Designing a minibinder against a cupin type-1 domain-containing protein

An arginine on a loop near the end of the target chain stands out at this site, offering a charge, a long side chain and a backbone open to hydrogen bonding. The target is a cupin type-1 domain-containing protein from Actinomycetes, and the binder has 66 residues. Every structure and outcome here reflects a computed view of the interface, with nothing measured in a lab.

Target sequence: MTFISDVTDGFTLGPGEGRPIGHQVNLKVGQEHTPNLLAVECEFAPGFDVGAHSHSTHEEIFYVLEGEVEFFAFQPKVITSEPGSWTQWESKTGQKVTRATPGTVLYVPKGTPHGFRNPGDVKMRFLLVGTPAGHENYQQEIADLLASPPKDEEDLRRAVEEIRRRNHTEQLTPAVRAPSDM

Starting binder: MKKSPFDSPEYREEYKRAKEQYDKYAGGGLSEESLKTVFNIILEVDPDLSPDQVVKILVAMAERRK

Predicted structure:
């Protein structure tokens, strides 16, 4: 009988290394490595707004790497649904949307409404760490859907609803894309 | 009460360009109403897509209908 450790070796990733998911996310550690941790680097162009949303099964930390991030993580007094309306939200205790610079941390508990947008004129970049792993599946499933889309509107709508349901995500305000460049 | 993405002049211009490319490469297949709706769904779920990427998705959907 031998004493064999069942630990898994770690790894290092250099700057920019990882597995791309769509155009905005670079996966560093996720469900393919461990059930317990998600680490992704994200970057978004000026004007992008992810929309207010919540995750019932995950909690997250954001750490700002570059640019400015306008964001919140609280239960609003009044939920509205118009694009960008979350930027005017306020909690019952008077919390408001904040503007973050590199080095800022945002903590999002399970189920807490949160959102972010790029208010600046350069890309915003941050590290997102979450527990458990698996939240990256939403972005992957959307990317896969759009790479091989169904034939019509009804099937597309149904697929998006199912992806959101499987990934325990509630969208409270829509995402708003960054303006296109010519 | 409810705002539409098409209330934005920028969004309307992006849609117009996407429709022109769709008509050119797909030759039709979706009604204007369906095309607008699909365009909105695509950009809601992946808002950072380039115009070319949106057109490729629209064309792929039209080809699946055949």
């Amino acid at each position: 009988m031998t004493f064999i450790s069942d630990v898994t070796d770690g790894f290092t990733l250099g700057p920019g290394e990882g597995r791309p998911i769509g155009h905005q996310v670079n996966l560093k550690v996720g469900q393919e490595h461990t059930p317990n941790l998600l680490a992704v680097e994200c970057e978004f162009a000026p004007g992008f707004d992810v929309g207010a949303h919540s995750h019932s099964t995950h909690e997250e930390i954001f750490y700002v790497l570059e640019g400015e991030v306008e964001f919140f993580a609280f239960q609003p007094k009044v939920i509205t649904s118009e694009p960008g309306s979350w930027t005017q939200w306020e909690s019952k205790t008077g919390q408001k949307v904040t503007r973050a610079t590199p080095g800022t941390v945002l903590y999002v508990p399970k189920g807490t409404p949160h959102g972010f947008r790029n208010p600046g004129d350069v890309k915003m970049r941050f590290l997102l760490v979450g527990t458990p792993a698996g939240h990256e599946n939403y972005q992957q499933e959307i990317a896969d859907l759009l790479a091989s889309p169904p034939k019509d509107e009804e099937d597309l709508r149904r697929a998006v609803e199912e992806i959101r349901r499987r990934n325990h995500t509630e969208q409270l305000t829509p995402a708003v894309r960054a303006p296109s460049d010519m | 009460m409810k705002k539409s993405p098409f209330d934005s002049p920028e969004y309307r211009e992006e849609y117009k360009r996407a429709k022109e490319q769709y008509d050119k490469y797909a030759g039709g297949g979706l009604s204007e109403e369906s095309l607008k709706t699909v365009f909105n769904i695509i950009l809601e779920v992946d808002p950072d897509l380039s115009p070319d990427q949106v057109v490729k998705i629209l064309v792929a959907m039209a080809e699946r209908r055949k």

That arginine, target R177, initially meets binder E14, L43, P47 and L49, while the binder's second and third helices lie against the target stretch from I142 to V160. All mutations are in the binder, and each step modifies the running best, beginning with the starting design.

Step 1. Problem: T37 rests on target E153, E44 grazes target R164, P174 and A175, and R65 lies against target K151. If T37K, E44L and R65K are made, does predicted binding suffer? Solution: Yes, it suffers, and the starting design stays. The variant cannot be placed reliably on the target. Removing an acid near target R164 may contribute, but the mutations cannot be judged separately.

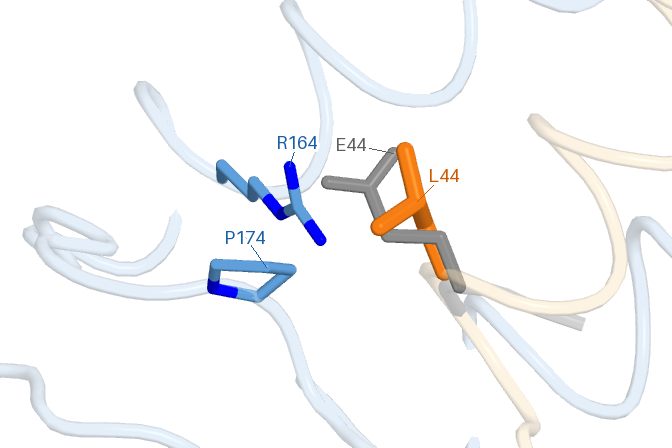
E44L beside target R164 and P174, with the old side chain gray, the new one orange and target residues blue. Dashes in these pictures mark polar contacts in a single prediction; a bond that most other predictions lack is treated as absent in the text.

Step 2. Problem: I41 contacts target L156 and R157, D48 touches target Q24, and Q53 hydrogen-bonds to target H23. Is the I41S, D48N, Q53P variant expected to lose grip? Solution: Yes, its predicted grip loosens greatly, and it is dropped. No dependable binding arrangement emerges. Proline may disturb the third helix and serine may give up useful packing, though neither is tested alone.

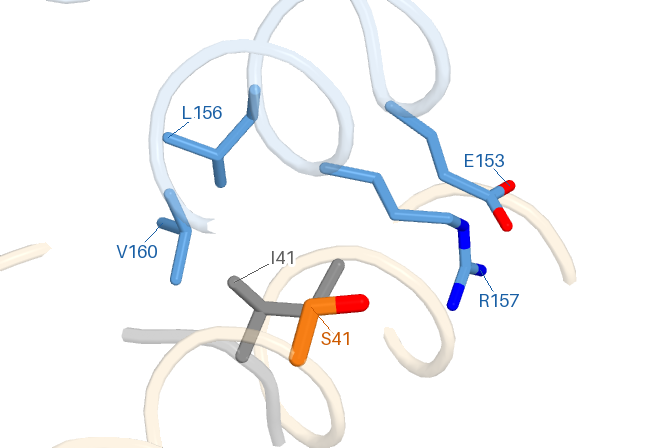
I41S overlaid on the earlier pose, with target E153, L156, R157 and V160.

Step 3. Problem: P51, early in the third helix, has no consistent target contact. Classify P51Y as predicted to be affinity-enhancing, affinity-reducing or neutral. Solution: Affinity-enhancing in the prediction, so P51Y is carried forward. The tyrosine only brushes target R177, but binder Y11 and R65 gain hydrogen bonds to the backbones of target R177 and K151 respectively, and binder I41 reaches target E153. The benefit may be indirect, with the helix settling better once proline is replaced.

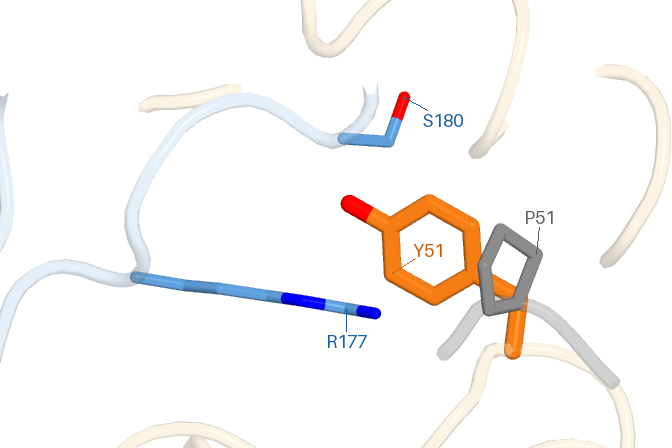
P51Y with target R177 and S180.

Step 4. Problem: I41, in the second helix, now lies against target E153, L156 and R157. Does I41T undermine what the running best is predicted to do well? Solution: No, it keeps pace, though it is not adopted. Threonine loses target L156 but hydrogen-bonds to target E153 and R157. Polar contacts plausibly make up for lost hydrophobic packing on this partly charged surface.

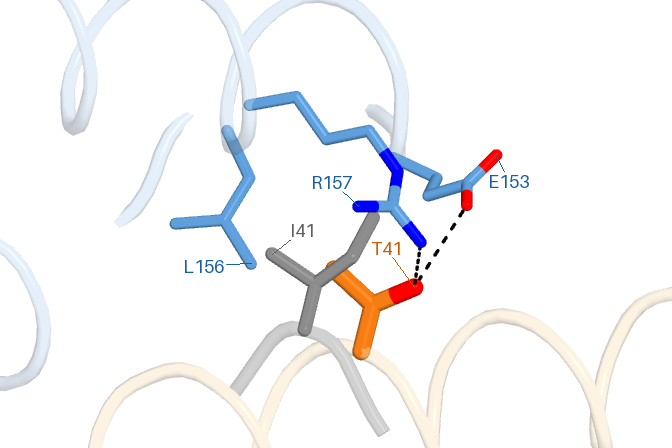
I41T with target E153, L156 and R157.

Step 5. Problem: M61, in the third helix, spans target P149, P150, K151, D152 and L156. True or false: M61I strengthens predicted binding. Solution: False; predicted binding weakens, and methionine stays. Isoleucine retains only target P149 and K151, while target E153 gains a hydrogen bond from binder S34 and loses touch with binder I41. A shorter, branched side chain probably cannot follow the target loop as flexible methionine does.

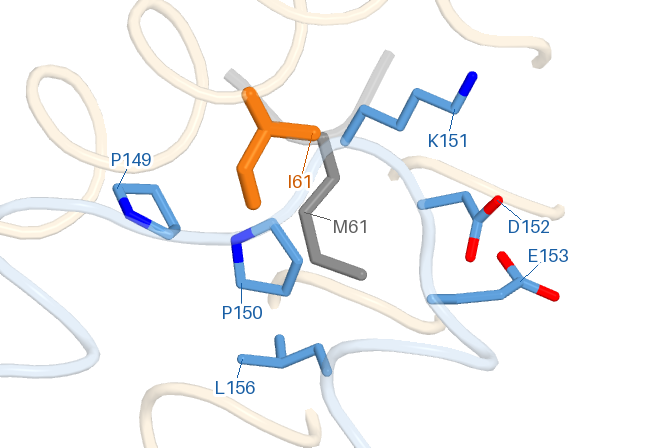
M61I with target P149 through E153 and L156.

Step 6. Problem: I42, in the second helix, sits against target L146. If I42T is made, does modelled binding suffer? Solution: Yes, it does, so isoleucine remains. Threonine only skims target L146 and L156, and binder M61 loses target K151. New polar links from binder S34 and R65 to target E153 evidently fall short of compensating. The leucine patch seems to need a fuller nonpolar partner.

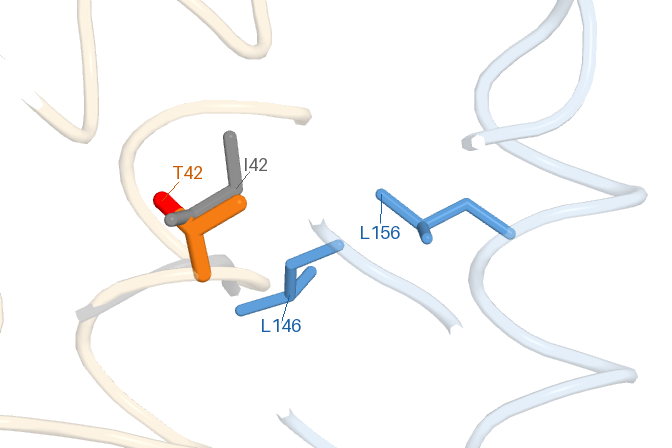
I42T with target L146 and L156.

Step 7. Problem: E44, late in the second helix, rests on target P174. Is the E44W variant expected to lose grip? Solution: Yes, its computed grip loosens sharply, and it is discarded. There is no trustworthy pose from which to read contacts. Tryptophan may be too bulky here, and it removes a negative charge near target R164.

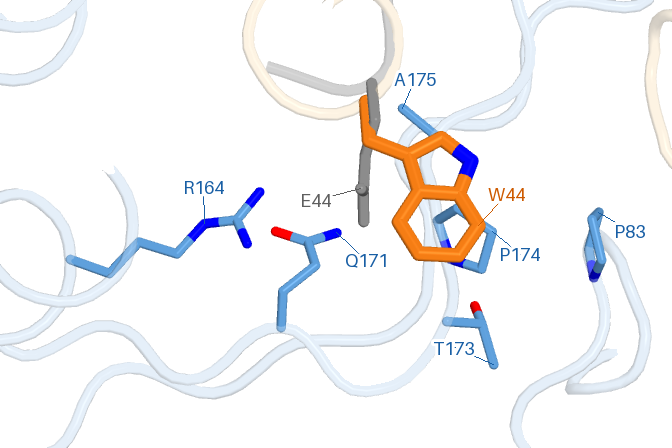
E44W overlaid on the earlier pose, with target P83, R164, Q171, T173, P174 and A175.

Step 8. Problem: Loop residue D48 touches target H23 and Q24. Binder R64 hydrogen-bonds to target S148 and the P149 backbone, and leans on target K151. Is D48S with R64K predicted to be affinity-enhancing, affinity-reducing or neutral? Solution: Neutral, and neither is kept. Serine retains only target Q24, and binder Y11 stops packing against target R177. Lysine preserves arginine's contacts and adds target P150 and the S148 backbone. Both mutations may be tolerated, or their effects may cancel.

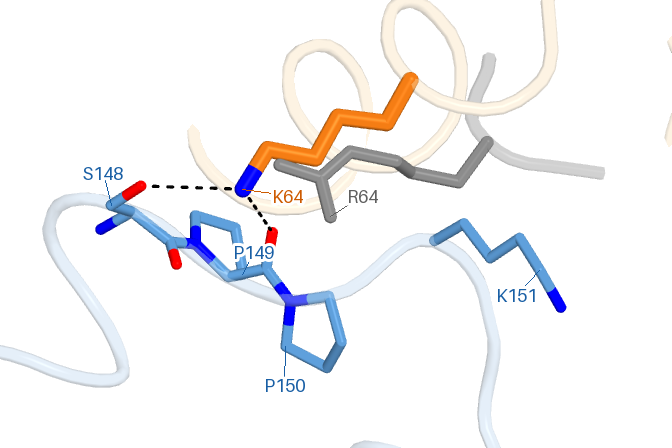
R64K with target S148, P149, P150 and K151.

Step 9. Problem: E14 hydrogen-bonds to target S180, M61 covers target P149 through D152 and L156, and R65 bonds to the backbone of target K151. Do E14A, M61K and R65G undermine the running best? Solution: Yes, predicted binding falls steeply, and all are rejected. The binder finds no convincing placement. Possible causes include lost hydrogen bonds, a charge in methionine's snug position and glycine loosening the helix end.

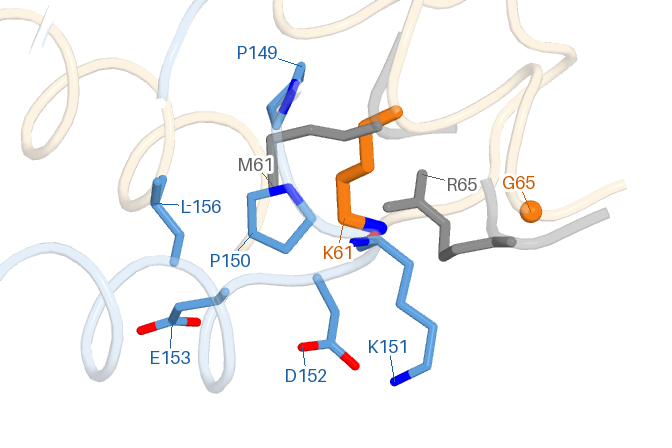
M61K and R65G overlaid on the earlier pose, with target P149 through E153 and L156.

Step 10. Problem: In the third helix, Y51 brushes target R177 and A60 sits on target P149. True or false: Y51A with A60V strengthens predicted binding. Solution: False; it becomes much weaker, and the running best stands. The pose is too uncertain to explain why. Losing the aromatic ring could matter, as could placing a branched valine in the helix.

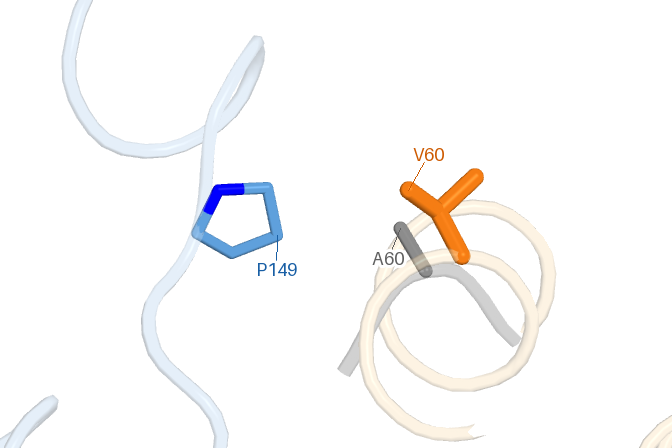
A60V overlaid on the earlier pose, with target P149.

Step 11. Problem: K2, in the binder's opening loop, makes no lasting target contact. If K2N is made, does computed binding suffer? Solution: No, it holds steady, and the running best is unchanged. Asparagine grazes target Q88, and binder F6 meets target P83. These peripheral contacts appear to add little.

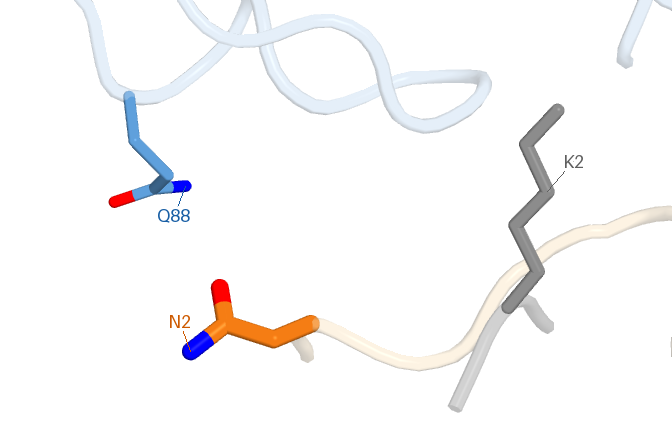
K2N near target Q88, with the old binder overlaid on the new pose.

Step 12. Problem: L43 lies along target R177, and I57 nestles against target L146 and P149. Is the L43V, I57M variant expected to lose grip? Solution: Yes, its modelled grip is far looser, so both are left behind. No reliable complex is obtained. Both mutations preserve hydrophobic character, which suggests that shape matters at one or both positions.

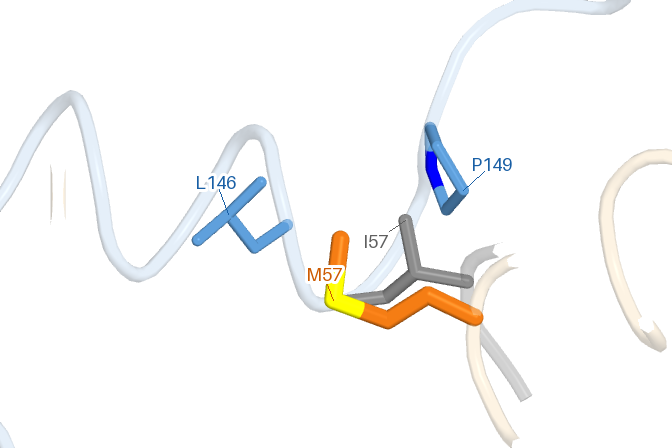
I57M with target L146 and P149.

Step 13. Problem: T37 touches target E153, A60 touches target P149, and R64 engages target S148, P149 and K151. Classify T37K, A60K and R64K together as affinity-enhancing, affinity-reducing or neutral. Solution: Predicted to be affinity-enhancing, and all three join the running best. K37 stays against target E153. K60 keeps target P149 and adds a hydrogen bond to the target A147 backbone. K64 bonds to target S148 and P149 and lies along target P149 through K151. Lysine's amino group suits exposed backbone carbonyls, a plausible source of the gain, but no single mutation can take the credit.

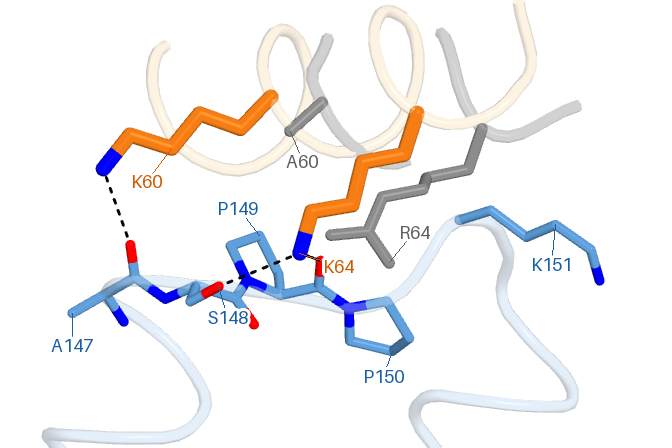
R64K and A60K with target A147 through K151.

Step 14. Problem: K64, near the end of the third helix, hydrogen-bonds to target S148 and P149 and touches target P150 and K151. Does K64Y undermine the running best? Solution: Yes, predicted binding drops severely, and lysine stays. Tyrosine rests on target P149 and K151 without those hydrogen bonds. Binder M61 loses its contact with target K151, binder R65 its bond to that residue, and binder I41 its contact with target E153. This loop apparently prefers a flexible, positively charged donor to a rigid ring.

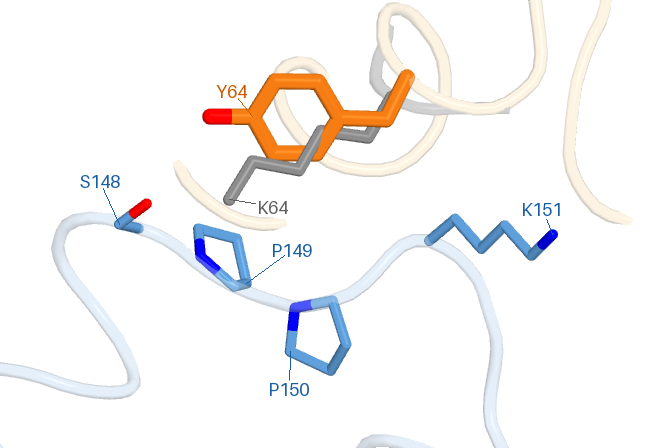
K64Y with target S148, P149, P150 and K151.

Step 15. Problem: L43 contacts target R177, E44 now forms a salt bridge with target R164 while touching target P174, and V45 sits against target I142 and V160. True or false: L43M, E44I and V45A strengthen predicted binding. Solution: False; it gets far weaker, and none is retained. M43 and A45 keep the old packing partners, and the backbones of I44 and A45 bond to target R164 and Y138 respectively. However, the salt bridge disappears, the binder shifts, and its K64 loses part of its hold on the target loop. The missing charge and smaller alanine are plausible causes that cannot be separated.

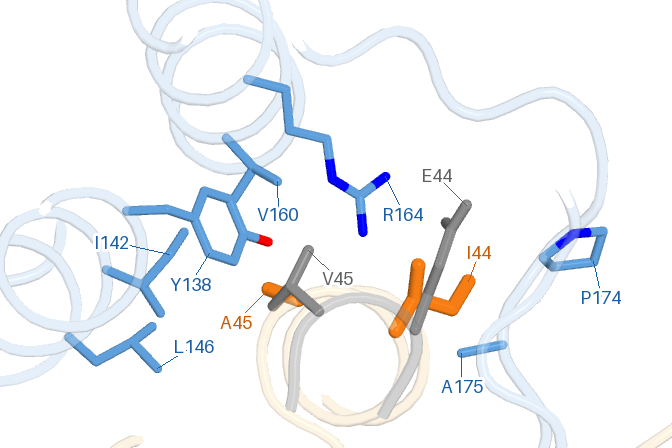
V45A and E44I with target Y138, I142, L146, V160, R164, P174 and A175.

Step 16. Problem: K3, in the opening loop, has no stable target partner. If K3Y is made, does predicted binding suffer? Solution: No, it stays about level, and the mutation is not taken up at this step. Tyrosine only grazes target P83, probably too lightly to matter.

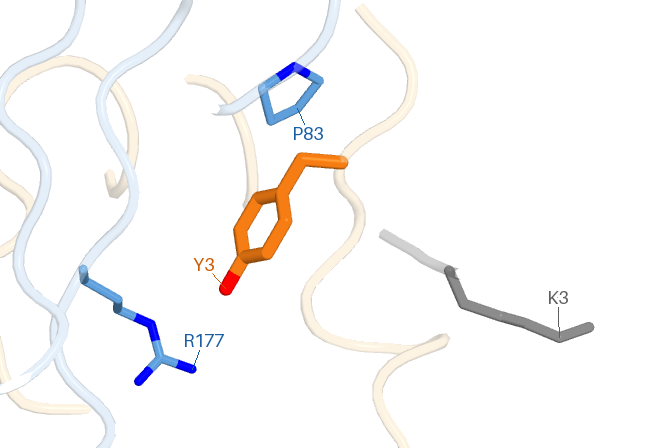
K3Y near target P83 and R177, with the old binder overlaid on the new pose.

Step 17. Problem: K3 still lacks a steady partner, while E44 pairs with target R164 and touches target P174. Is the K3Y, E44D variant expected to lose grip? Solution: No, its predicted grip tightens, and both are kept. Aspartate preserves glutamate's contacts and adds a hydrogen bond to the target A175 backbone. Y3 takes over target P83 and V176 from binder P5, and binder Y51 settles against target R177, though binder K64 loses target P150. Since K3Y alone is neutral, the shorter acid probably makes the difference, by itself or in concert with the tyrosine.

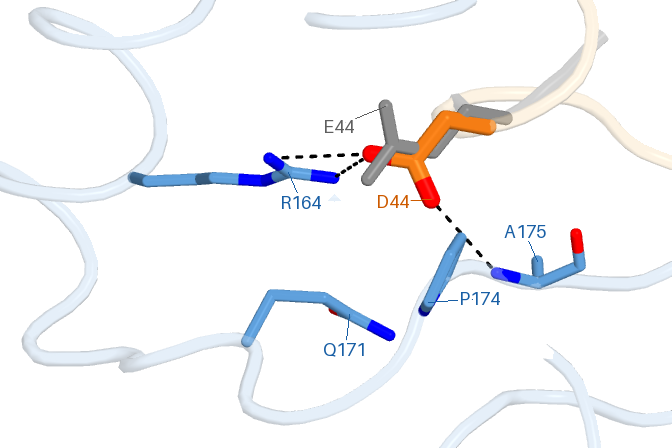
E44D with target R164, Q171, P174 and A175.

The overall best design comes from step 17 and carries K3Y, T37K, E44D, P51Y, A60K and R64K. It is predicted to bind far better than the start, with a confidently modelled interface.

Final binder: MKYSPFDSPEYREEYKRAKEQYDKYAGGGLSEESLKKVFNIILDVDPDLSYDQVVKILVKMAEKRK

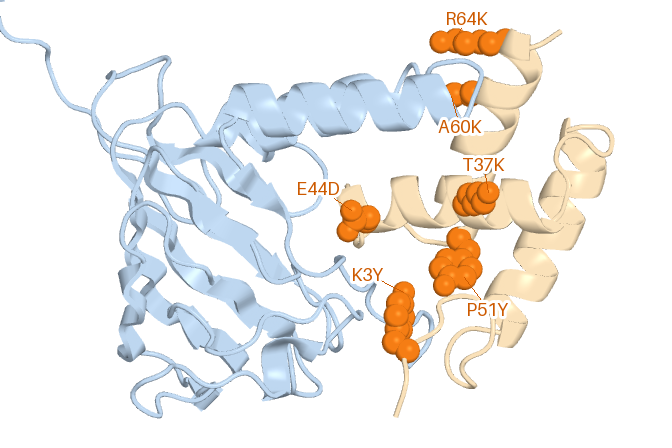
The whole final complex, with the target pale blue, the binder pale orange and side chains that differ from the start as orange spheres.

The predictions favor a hydrophobic center, with binder I42 against target L146 and L156 and a long, flexible M61 across the target P149 to D152 loop. Binder L43, V45 and I57 also pack at the interface and seem worth preserving, although they change only in combinations. Binder position 41 accepts either isoleucine or threonine.

Around that center, the predictions favor flexible, positively charged donors facing target A147 through K151: lysine or arginine at binder position 64, supported by K60 and R65. Binder position 44 does best with an acid facing target R164, especially aspartate when Y3 is present. Near target R177, tyrosine is preferred to proline at binder position 51, while binder Y11, E14 and L49 supply polar contacts to that arginine.

The predictions argue against threonine at binder position 42, a short branched residue at 61, an aromatic ring at 64 and hydrophobic replacements for the acid at 44. Glancing contacts from the binder's opening loop are expected to add little on their own.